# Binding the three-isoleucine strand of a hemolysin-type calcium-binding protein

The most distinctive residue of this site is an isoleucine at the centre of an exposed strand, with another isoleucine on each side. It offers a binder two things at once: a greasy side chain to cover and a backbone ready to pair with another strand. The target is a hemolysin type calcium-binding protein from Rivihabitans pingtungensis, and the sequence used here may be one domain of it. The binder is a 65-residue minibinder.

Target sequence: MASTTGNTITLAANETDYSLASSTGFIIAGNALNNQLTGNLGNDTLLGAAGADTLLGGDGNDSLDGGLGADWMAGGAGDDSYVVDDAGDVVVELANEGVDSITSKISLVLGDNIERLYAAQSGLSLTGNAMANFMRGSNGADALNGGDGNDTIYTFATNSTVGGDDTVHGGNGNDIIICGRECHILCVR

Starting binder sequence: EIELTKEDEKILKKIVKEHEEEIPDDILDLLKNSKPKLLEKKKDYKVFRFTDKDGNIYDVILLKQ

Modelled complex:
């Protein structure tokens, strides 16, 4: 049986599925099995841990982290945030489901209906979608490409003596690049 | 030396207002309360340089379709 401490629910080692009944925001922590975690209502945090997990945020502003393995994640309605760390991770957002963001530990091309893309580490290649995107690099050397749409790209490089410069392409559209030190901008149409 | 126009100031104020929820507060304060240096003005882009009190440099590049 899942254990509960405060607003944190932890699946027992033999449990695969948990669906939250409360509209109060909870943290739901899975286990090493392939889990299905459902938040329903409330601003929930879903942590798949290891395994190939399915995370369903539902309504509310949810935080989804599949953890290790190739995970399937849908935040649902509301402003949702995702952590992506595996090329097999799938993030699904439908049109008009709010303002959604991905924090990526890997190089990534942003899927449809997601507005914001953040680098979780240096050395990544991040590419937006056809929407107006907000993108934030790391303080290391990153490659950032806005794609189509009127994008805002924030590099925030803080130390010119460290080495590692960002390379930024605005792409098509009227783009804004906010650049710290040692940013190399490739202006393409 | 390239002179910052009143139209450039208006564009920068509009951009800051449109994106203020996405910009960290300390950088937002710099963008709202300081006057940049216009480093480059071309047909399809402009580069504005903001410098904070610690000497950190932030460039705002407007790419025009």
């Amino acid at each position: 049986m899942a254990s509960t401490t405060g607003n944190t629910i932890t699946l027992a080692a033999n449990e695969t599925d948990y669906s939250l009944a409360s509209s109060t925001g909870f943290i739901i922590a899975g286990n090493a099995l392939n889990n299905q975690l459902t938040g329903n209502l409330g601003n929930d945090t879903l942590l798949g841990a290891a395994g190939a997990d399915t995370l369903l945020g539902g309504d509310g502003n949810d935080s989804l982290d599949g953890g290790l393995g190739a995970d399937w994640m849908a935040g649902g309605a509301g402003d949702d945030s995702y952590v992506v760390d595996d090329a097999g991770d799938v993030v699904v957002e439908l049109a008009n489901e709010g303002v959604d963001s991905i924090t990526s530990k890997i190089s990534l091309v942003l899927g449809d209906n997601i507005e914001r893309l953040y680098a979780a580490q240096s050395g990544l290649s991040l590419t937006g979608n056809a929407m107006a995107n907000f993108m934030r690099g790391s303080n290391g050397a990153d490659a950032l490409n806005g794609g189509d749409g009127n994008d805002t790209i924030y590099t925030f490089a803080t130390n010119s003596t460290v080495g590692g410069d960002d390379t930024v392409h605005g792409g098509n559209g009227n783009d804004i690049i906010i650049c710290g030190r040692e940013c190399h901008i490739l202006c393409v149409r | 030396e390239i002179e910052l126009t009143k139209e450039d100031e208006k564009i920068l104020k509009k951009i800051v207002k449109e994106h203020e929820e996405e910009i960290p507060d300390d950088i937002l304060d710099l963008l709202k309360n300081s006057k940049p240096k216009l480093l480059e003005k071309k047909k399809d882009y402009k580069v504005f340089r903001f410098t904070d009190k610690d000497g950190n440099i932030y460039d705002v590049i407007l790419l025009k379709q």

The central isoleucine is the target's I177, flanked by I176 and I178. In the starting model, the binder's strand 3 runs alongside it: D59, I61 and L63 pair through their backbones with the target's C179, I177 and D175. The binder's helix 1 lies across neighbouring ground, where I15 touches I176, H19 hydrogen-bonds to T152, and E22 forms a salt bridge with R116. I23 and P24, in the loop after that helix, rest on I178 and Y154, and I27 in helix 2 covers Y154 and F156.

Every structure and every ranking below comes from computation; nothing here has been measured at the bench. Each design is compared with the template, meaning the best-ranked design so far.

## The paired strand

The first design carries the mutation L63W, on the binder's strand 3. It ranks worse than the template. L63 pairs with the target's D175 through its backbone and lays its side chain on D175 and I177. With tryptophan there, the model does not settle on a way to bind, so there are no new contacts to compare. Tryptophan is much bulkier than leucine, and that size may be hard to fit beside the paired strand. The template stays as it is.

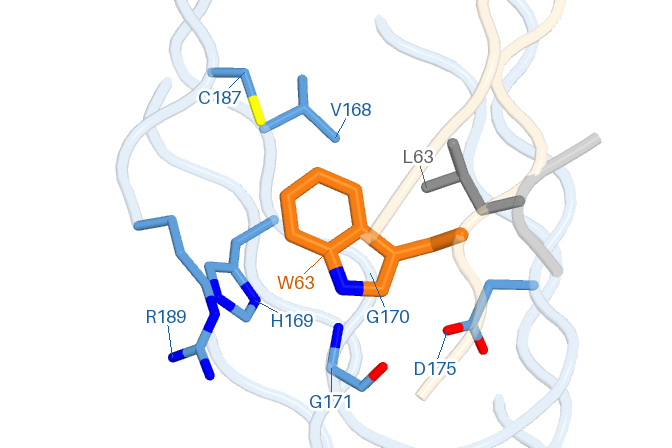
Close-up of L63W, with the old side chain in gray, the new one in orange and target residues including D175, C187 and R189 in blue. These views use one predicted model apiece and draw its polar contacts as dashes; the text goes by what most predictions agree on, which may be fewer bonds.

The next design combines I61W and L63Y, two mutations on the same strand. Its predicted affinity decreases. In the template, I61 pairs with I177 and covers it, while L63 does the same for D175 and also reaches I177. Again no dependable bound arrangement emerges. Both replacements are larger and aromatic, so crowding is a reasonable guess, but the pair cannot show which mutation does more harm. Neither is kept.

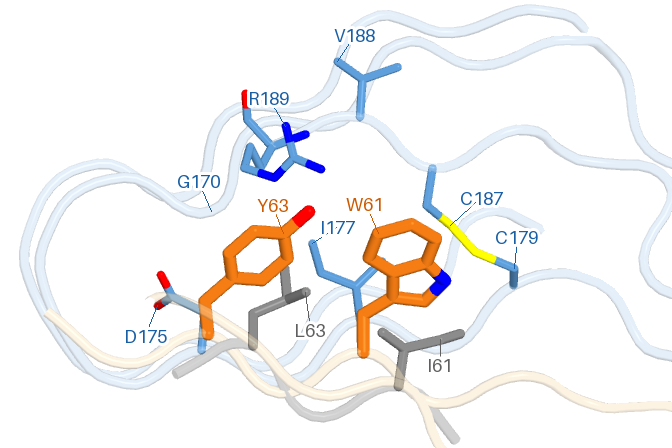
Close-up of I61W and L63Y, with target residues including D175, I177 and C179.

## The face of helix 1

Two helix mutations come together here: I15F and E22M. The design ranks better than the template. The side chain at 15 moves from I176 to N174 and D175. At 22, the salt bridge with R116 disappears, and methionine lies on F134 and T152 instead. H19, though unchanged, now hydrogen-bonds to the backbone of D151 and N174 rather than to T152, and also touches N150. Methionine is uncharged and greasy, which plausibly suits F134, but nothing here separates its effect from that of F15. Both mutations enter the template.

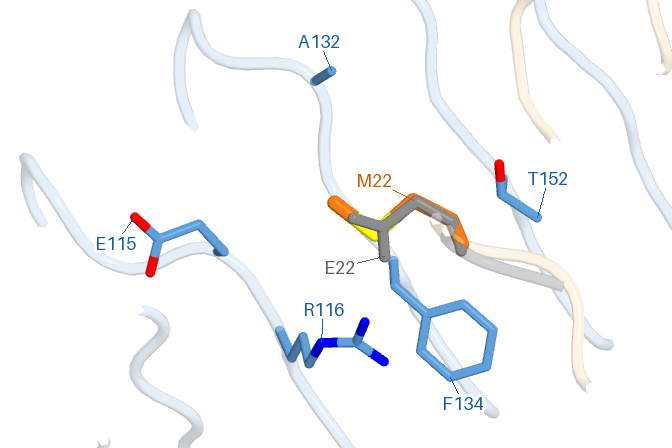
Close-up of E22M, with the old binder laid onto the new pose and target residues including R116, F134 and T152.

H19W and V60T are tried next, one on helix 1 and one on strand 3. Predicted binding is far weaker. H19 is well embedded in the template, touching N150, T152, D175 and I176 as well as making its two hydrogen bonds, while V60 lies on I176. The variant yields no reliable pose, so its contacts cannot be read. Tryptophan is larger than histidine and may not fit that pocket of contacts; threonine is more polar than valine and may suit I176 less well. The two effects remain entangled, and the template keeps H19 and V60.

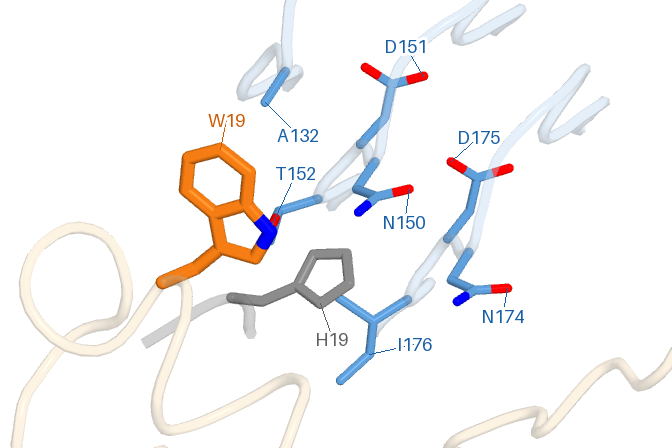
Close-up of H19W, laid onto the earlier design's pose, with target residues including N150, D151, T152 and N174.

F15W tests a larger aromatic ring at a position that has just changed. This design ranks worse. W15 still covers the same two target residues, N174 and D175, as F15 does. The differences lie nearby: H19 no longer touches D175, and Q65 loses its backbone hydrogen bond to N174. The extra bulk of tryptophan may disturb these neighbours, although the contacts do not prove it. F15 remains.

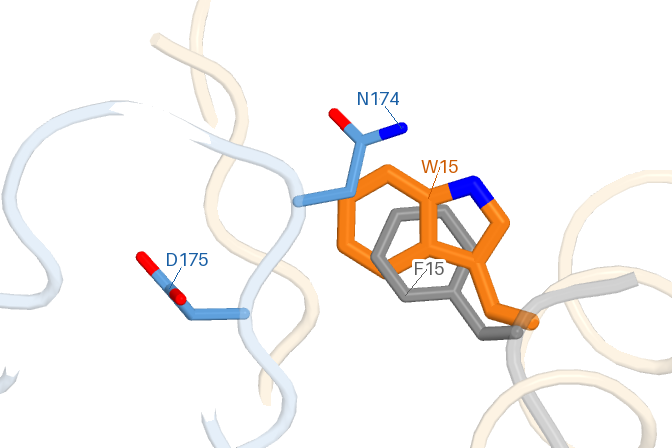
Close-up of F15W beside the target residues N174 and D175.

## The loop beside R136

P24D changes the loop that follows helix 1. Predicted affinity increases by a large margin. P24 only rests on Y154. D24 keeps that contact, adds a backbone hydrogen bond to Y154, and forms a salt bridge with R136. Around it, M22 reaches N133, I27 reaches I178 and Y58 reaches T161. The likeliest reason for the gain is charge: a negative side chain now faces the target's positive arginine. D24 joins the template.

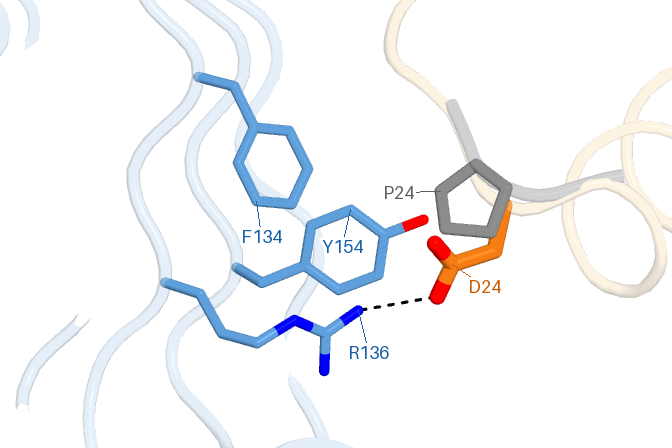
Close-up of P24D, with target residues F134, R136 and Y154.

D24K reverses the charge at this same position. The design ranks far worse. Lysine preserves both the backbone hydrogen bond to Y154 and the packing against it, so the salt bridge with R136 is the only listed contact to go. Two positive side chains near each other should repel, which fits the size of the fall. This comparison is unusually clean, since one mutation changes one interaction. The template keeps D24.

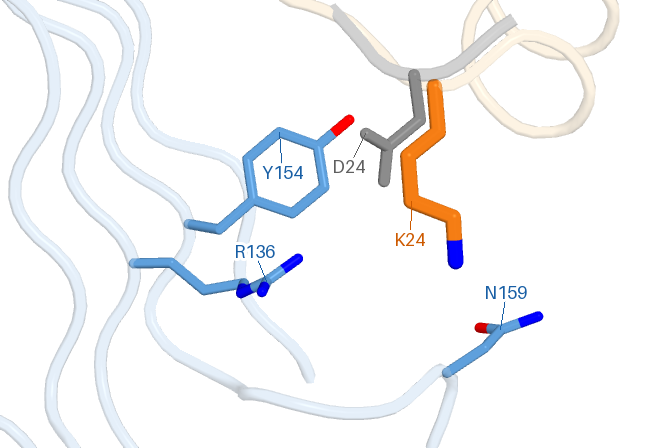
Close-up of D24K, with target residues R136, Y154 and N159.

## Strand end and helix 1 revisited

L63R returns to strand 3. It ranks worse than the template. L63 now covers D175, I177 and C187 in addition to its backbone pairing. Arginine keeps the pairing with D175 and gains a hydrogen bond to the backbone of G171, but its side chain lies on R189 instead of the greasy surface. Nearby, I61 loses I185 and N56 loses T161. A large, charged side chain is probably a poor substitute for leucine here, and the new hydrogen bond does not compensate in the prediction. L63 stays.

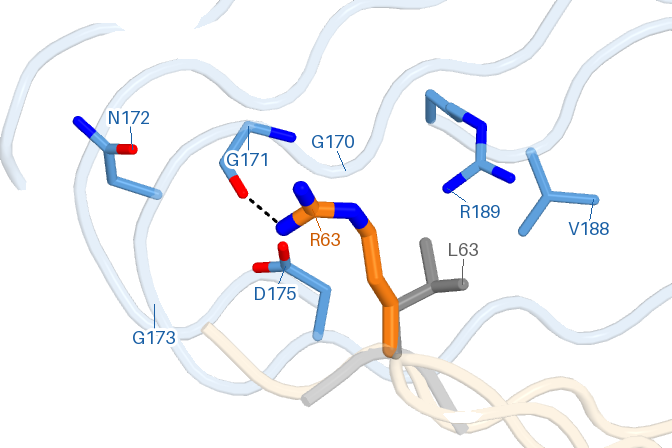
Close-up of L63R, with target residues including G171, D175, V188 and R189.

E21D shortens an acidic side chain on helix 1. Its ranking is about level with the template's. E21 makes only marginal contact with R116, and D21 does no more. The small changes elsewhere, with L63 exchanging C187 for V188 and N56 leaving T161, bring no clear benefit or cost. Charge is preserved and little contact is at stake, so a flat result is unsurprising. The mutation is not carried forward.

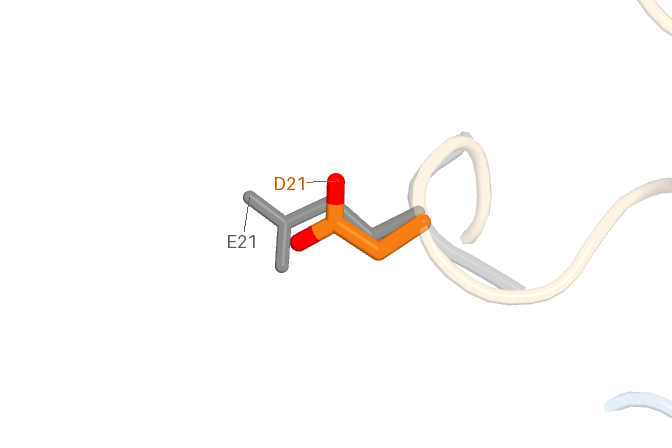
Close-up of E21D, where no target residue lies close enough to be drawn.

H19K tests the helix histidine on its own. Predicted binding is weaker. K19 keeps a hydrogen bond to the backbone of N174 and its contact with D175 and I176, but loses the one to D151 along with the packing on N150 and T152. M22 also gives up N133. Lysine lacks histidine's aromatic ring, and this may be why it covers less of the surface. H19 remains in the template.

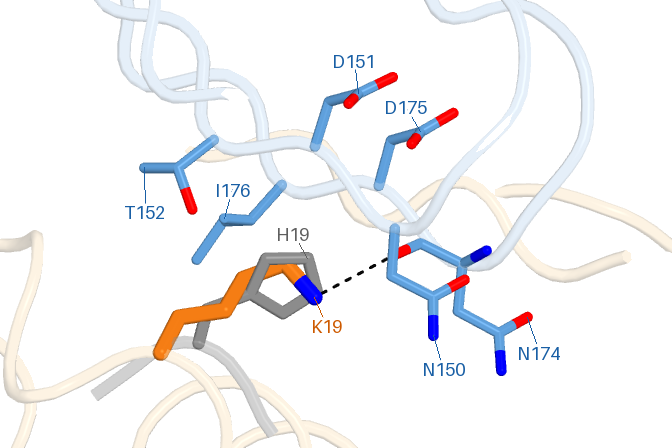
Close-up of H19K, with target residues including N150, D151, T152 and N174.

## The outer strands and the 44 loop

Y45W and N56S alter strands 2 and 3 together. The design ranks about the same as the template. W45 stays on C187, just as Y45 does, so one aromatic side chain replaces another without changing the listed contact. S56 is smaller than asparagine and loses its hold on T161, and Q65 drops its backbone hydrogen bond to N174. Those losses carry no visible net penalty, though a pair could hide small opposing effects. The template is unchanged.

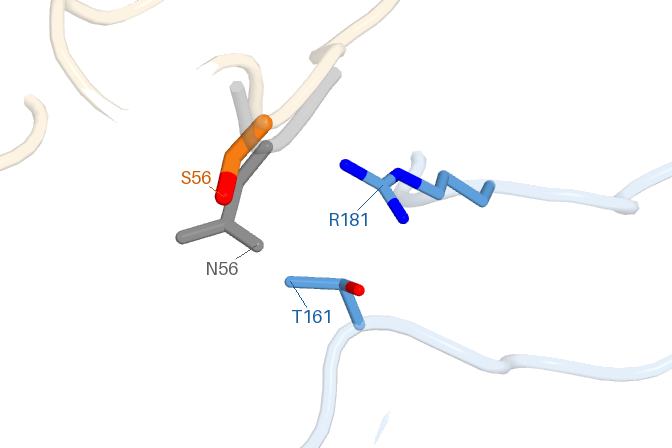
Close-up of N56S, with target residues T161 and R181.

L62G removes a side chain from the middle of strand 3. Predicted affinity decreases sharply. L62 lies on I176, whereas G62 has only a slight contact with D175. Q65 gains a backbone pairing with G173, but this does not rescue the ranking. Glycine has no side chain with which to cover I176, and that lost greasy contact is the simplest explanation. L62 is retained.

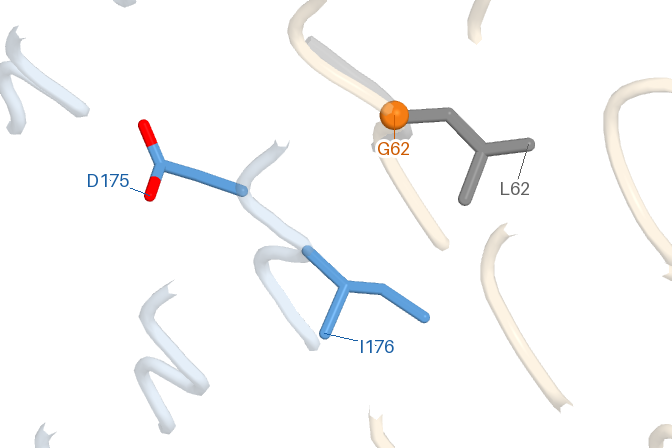
Close-up of L62G, with target residues D175 and I176.

D44T replaces an acid in the loop before strand 2. Predicted affinity is essentially unchanged. The salt bridge that D44 makes with R189 in the starting model has already faded to a marginal contact in the current template. T44 packs more fully on R189 but without a charge. The added contact and the lost charge may roughly cancel. D44 stays in place.

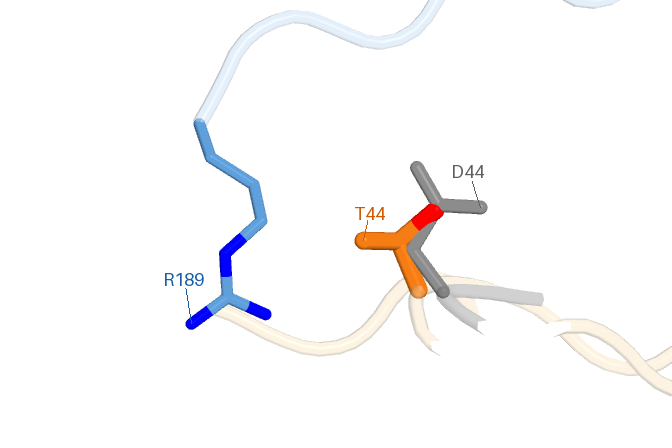
Close-up of D44T beside the target residue R189.

## The loop over I178, and the chain end

I23L is a quiet change, swapping one greasy side chain for another in the loop after helix 1. The design ranks better than the template. I23 touches only I178; L23 touches I178, T152 and Y154. V60 also comes to rest on I178, while N56 leaves T161. Leucine and isoleucine are equal in size and similar in polarity, so the wider contact is a likelier source of the gain than either property. L23 is carried forward.

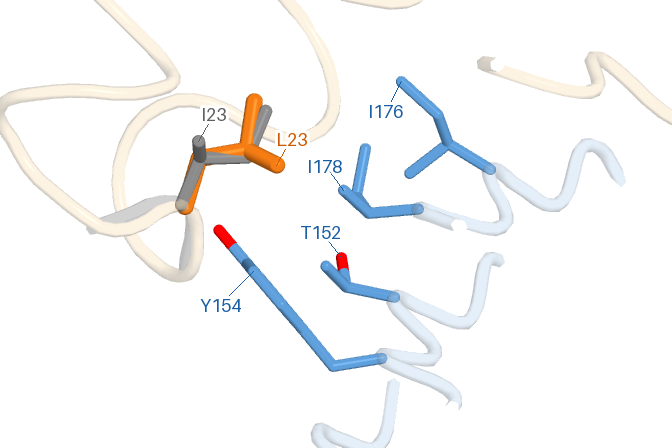
Close-up of I23L, with target residues T152, Y154, I176 and I178.

Q65K changes the binder's last residue. It ranks level with the template, with no clear gain or loss. Q65 touches N172 and G173. K65 still touches N172, and its backbone now pairs with G173. The added positive charge finds no acidic partner among these contacts, which may be why it brings no advantage. Q65 is kept.

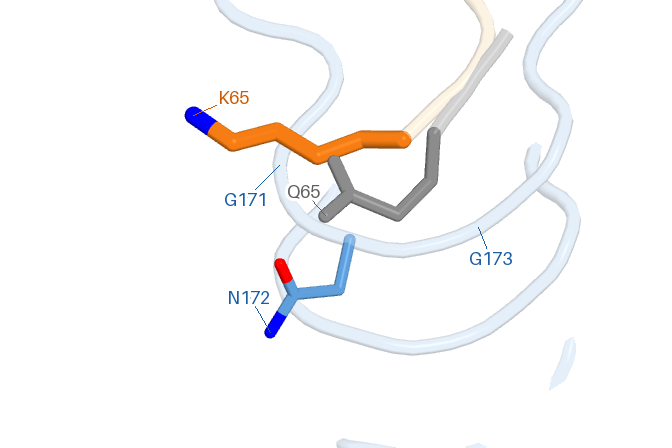
Close-up of Q65K, with target residues G171, N172 and G173.

## Helix 2 and the edge of helix 1

I27F and L62Y enlarge two greasy side chains, one in helix 2 and one in strand 3. Predicted binding is far weaker. F27 keeps I178 but loses Y154, while Y62 still lies on I176. The disturbance reaches helix 1: F15 trades N174 for I176, and H19 exchanges its hydrogen bonds to the backbone of D151 and N174 for one to T152. The added bulk may push the binder out of its preferred arrangement, but the share due to each mutation is unknown. Both original residues stay.

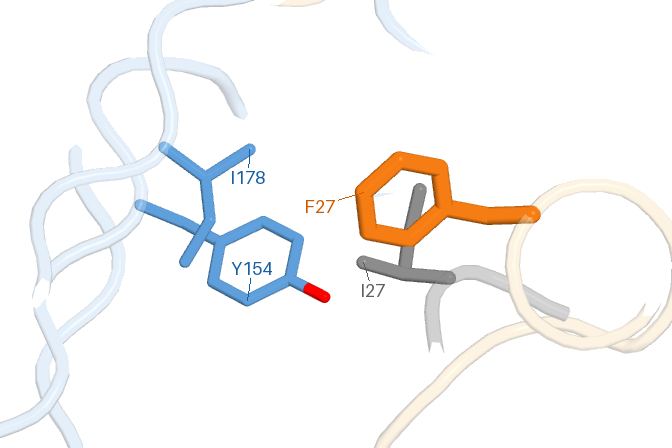
Close-up of I27F, with target residues Y154 and I178.

E18R reverses a charge on helix 1. Its ranking is about the same as the template's. E18 hardly meets N150 and N174, while R18 packs on both. H19 shifts slightly, touching D151 and hydrogen-bonding to T152. Neither asparagine carries a charge, so the reversal may matter little here. The extra contact brings no clear predicted gain, and E18 remains.

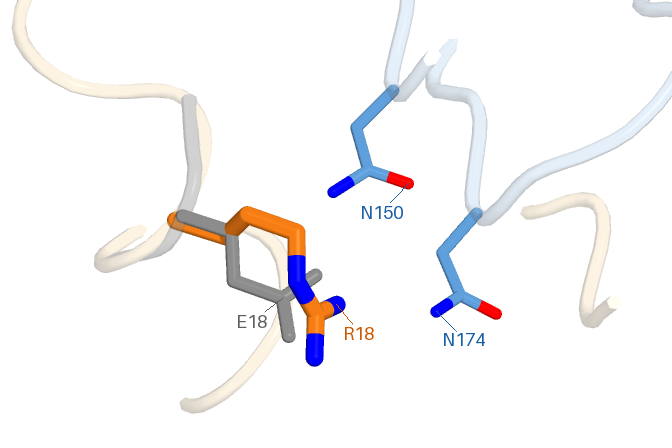
Close-up of E18R, with target residues N150 and N174.

## The final complex

The best-ranked design carries I15F, E22M, I23L and P24D, and its predicted affinity is far higher than that of the starting binder.

Final binder sequence: EIELTKEDEKILKKFVKEHEEMLDDDILDLLKNSKPKLLEKKKDYKVFRFTDKDGNIYDVILLKQ

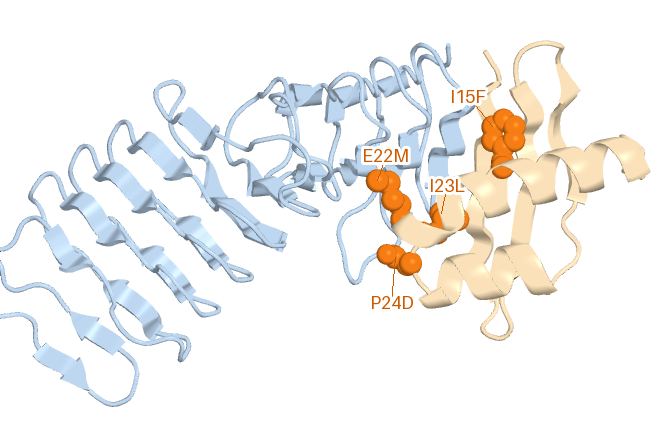
The whole final complex, with the target in pale blue, the binder in pale orange and the side chains that differ from the start as orange spheres.

## What this target wants from a binder

The predictions favor a strand that pairs with the target from D175 to C179 and covers its isoleucines with medium-sized, greasy side chains. At 63, leucine ranks above tryptophan and arginine, and the paired test with tyrosine points the same way. At 62, a greasy side chain over I176 appears essential, since glycine is much worse; tyrosine also fails there, but only alongside I27F. I61 is best left alone, though its one replacement came with another mutation.

On helix 1, H19 is worth keeping: lysine is worse by itself, and tryptophan is far worse in company with V60T. Phenylalanine at 15 is preferred to tryptophan. Methionine at 22 belongs to a favorable pair with F15, so its own contribution is unproven.

The loop offers the clearest lesson. Position 24 wants a negative charge facing R136; neutral proline ranks far lower, and so does positive lysine. Just before it, leucine at 23 is favored over isoleucine, with broader contact across T152, Y154 and I178.

Positions 18, 21, 44 and 65 tolerate the changes tried, as does the pair at 45 and 56. They are poor places to expect large gains from similar mutations. Contact alone is no guarantee either: R18 and T44 both touch more of the target without ranking better. The predictions favor protecting the greasy strand and the D24 salt bridge first, and avoiding bulk on the paired strand or positive charge near R136.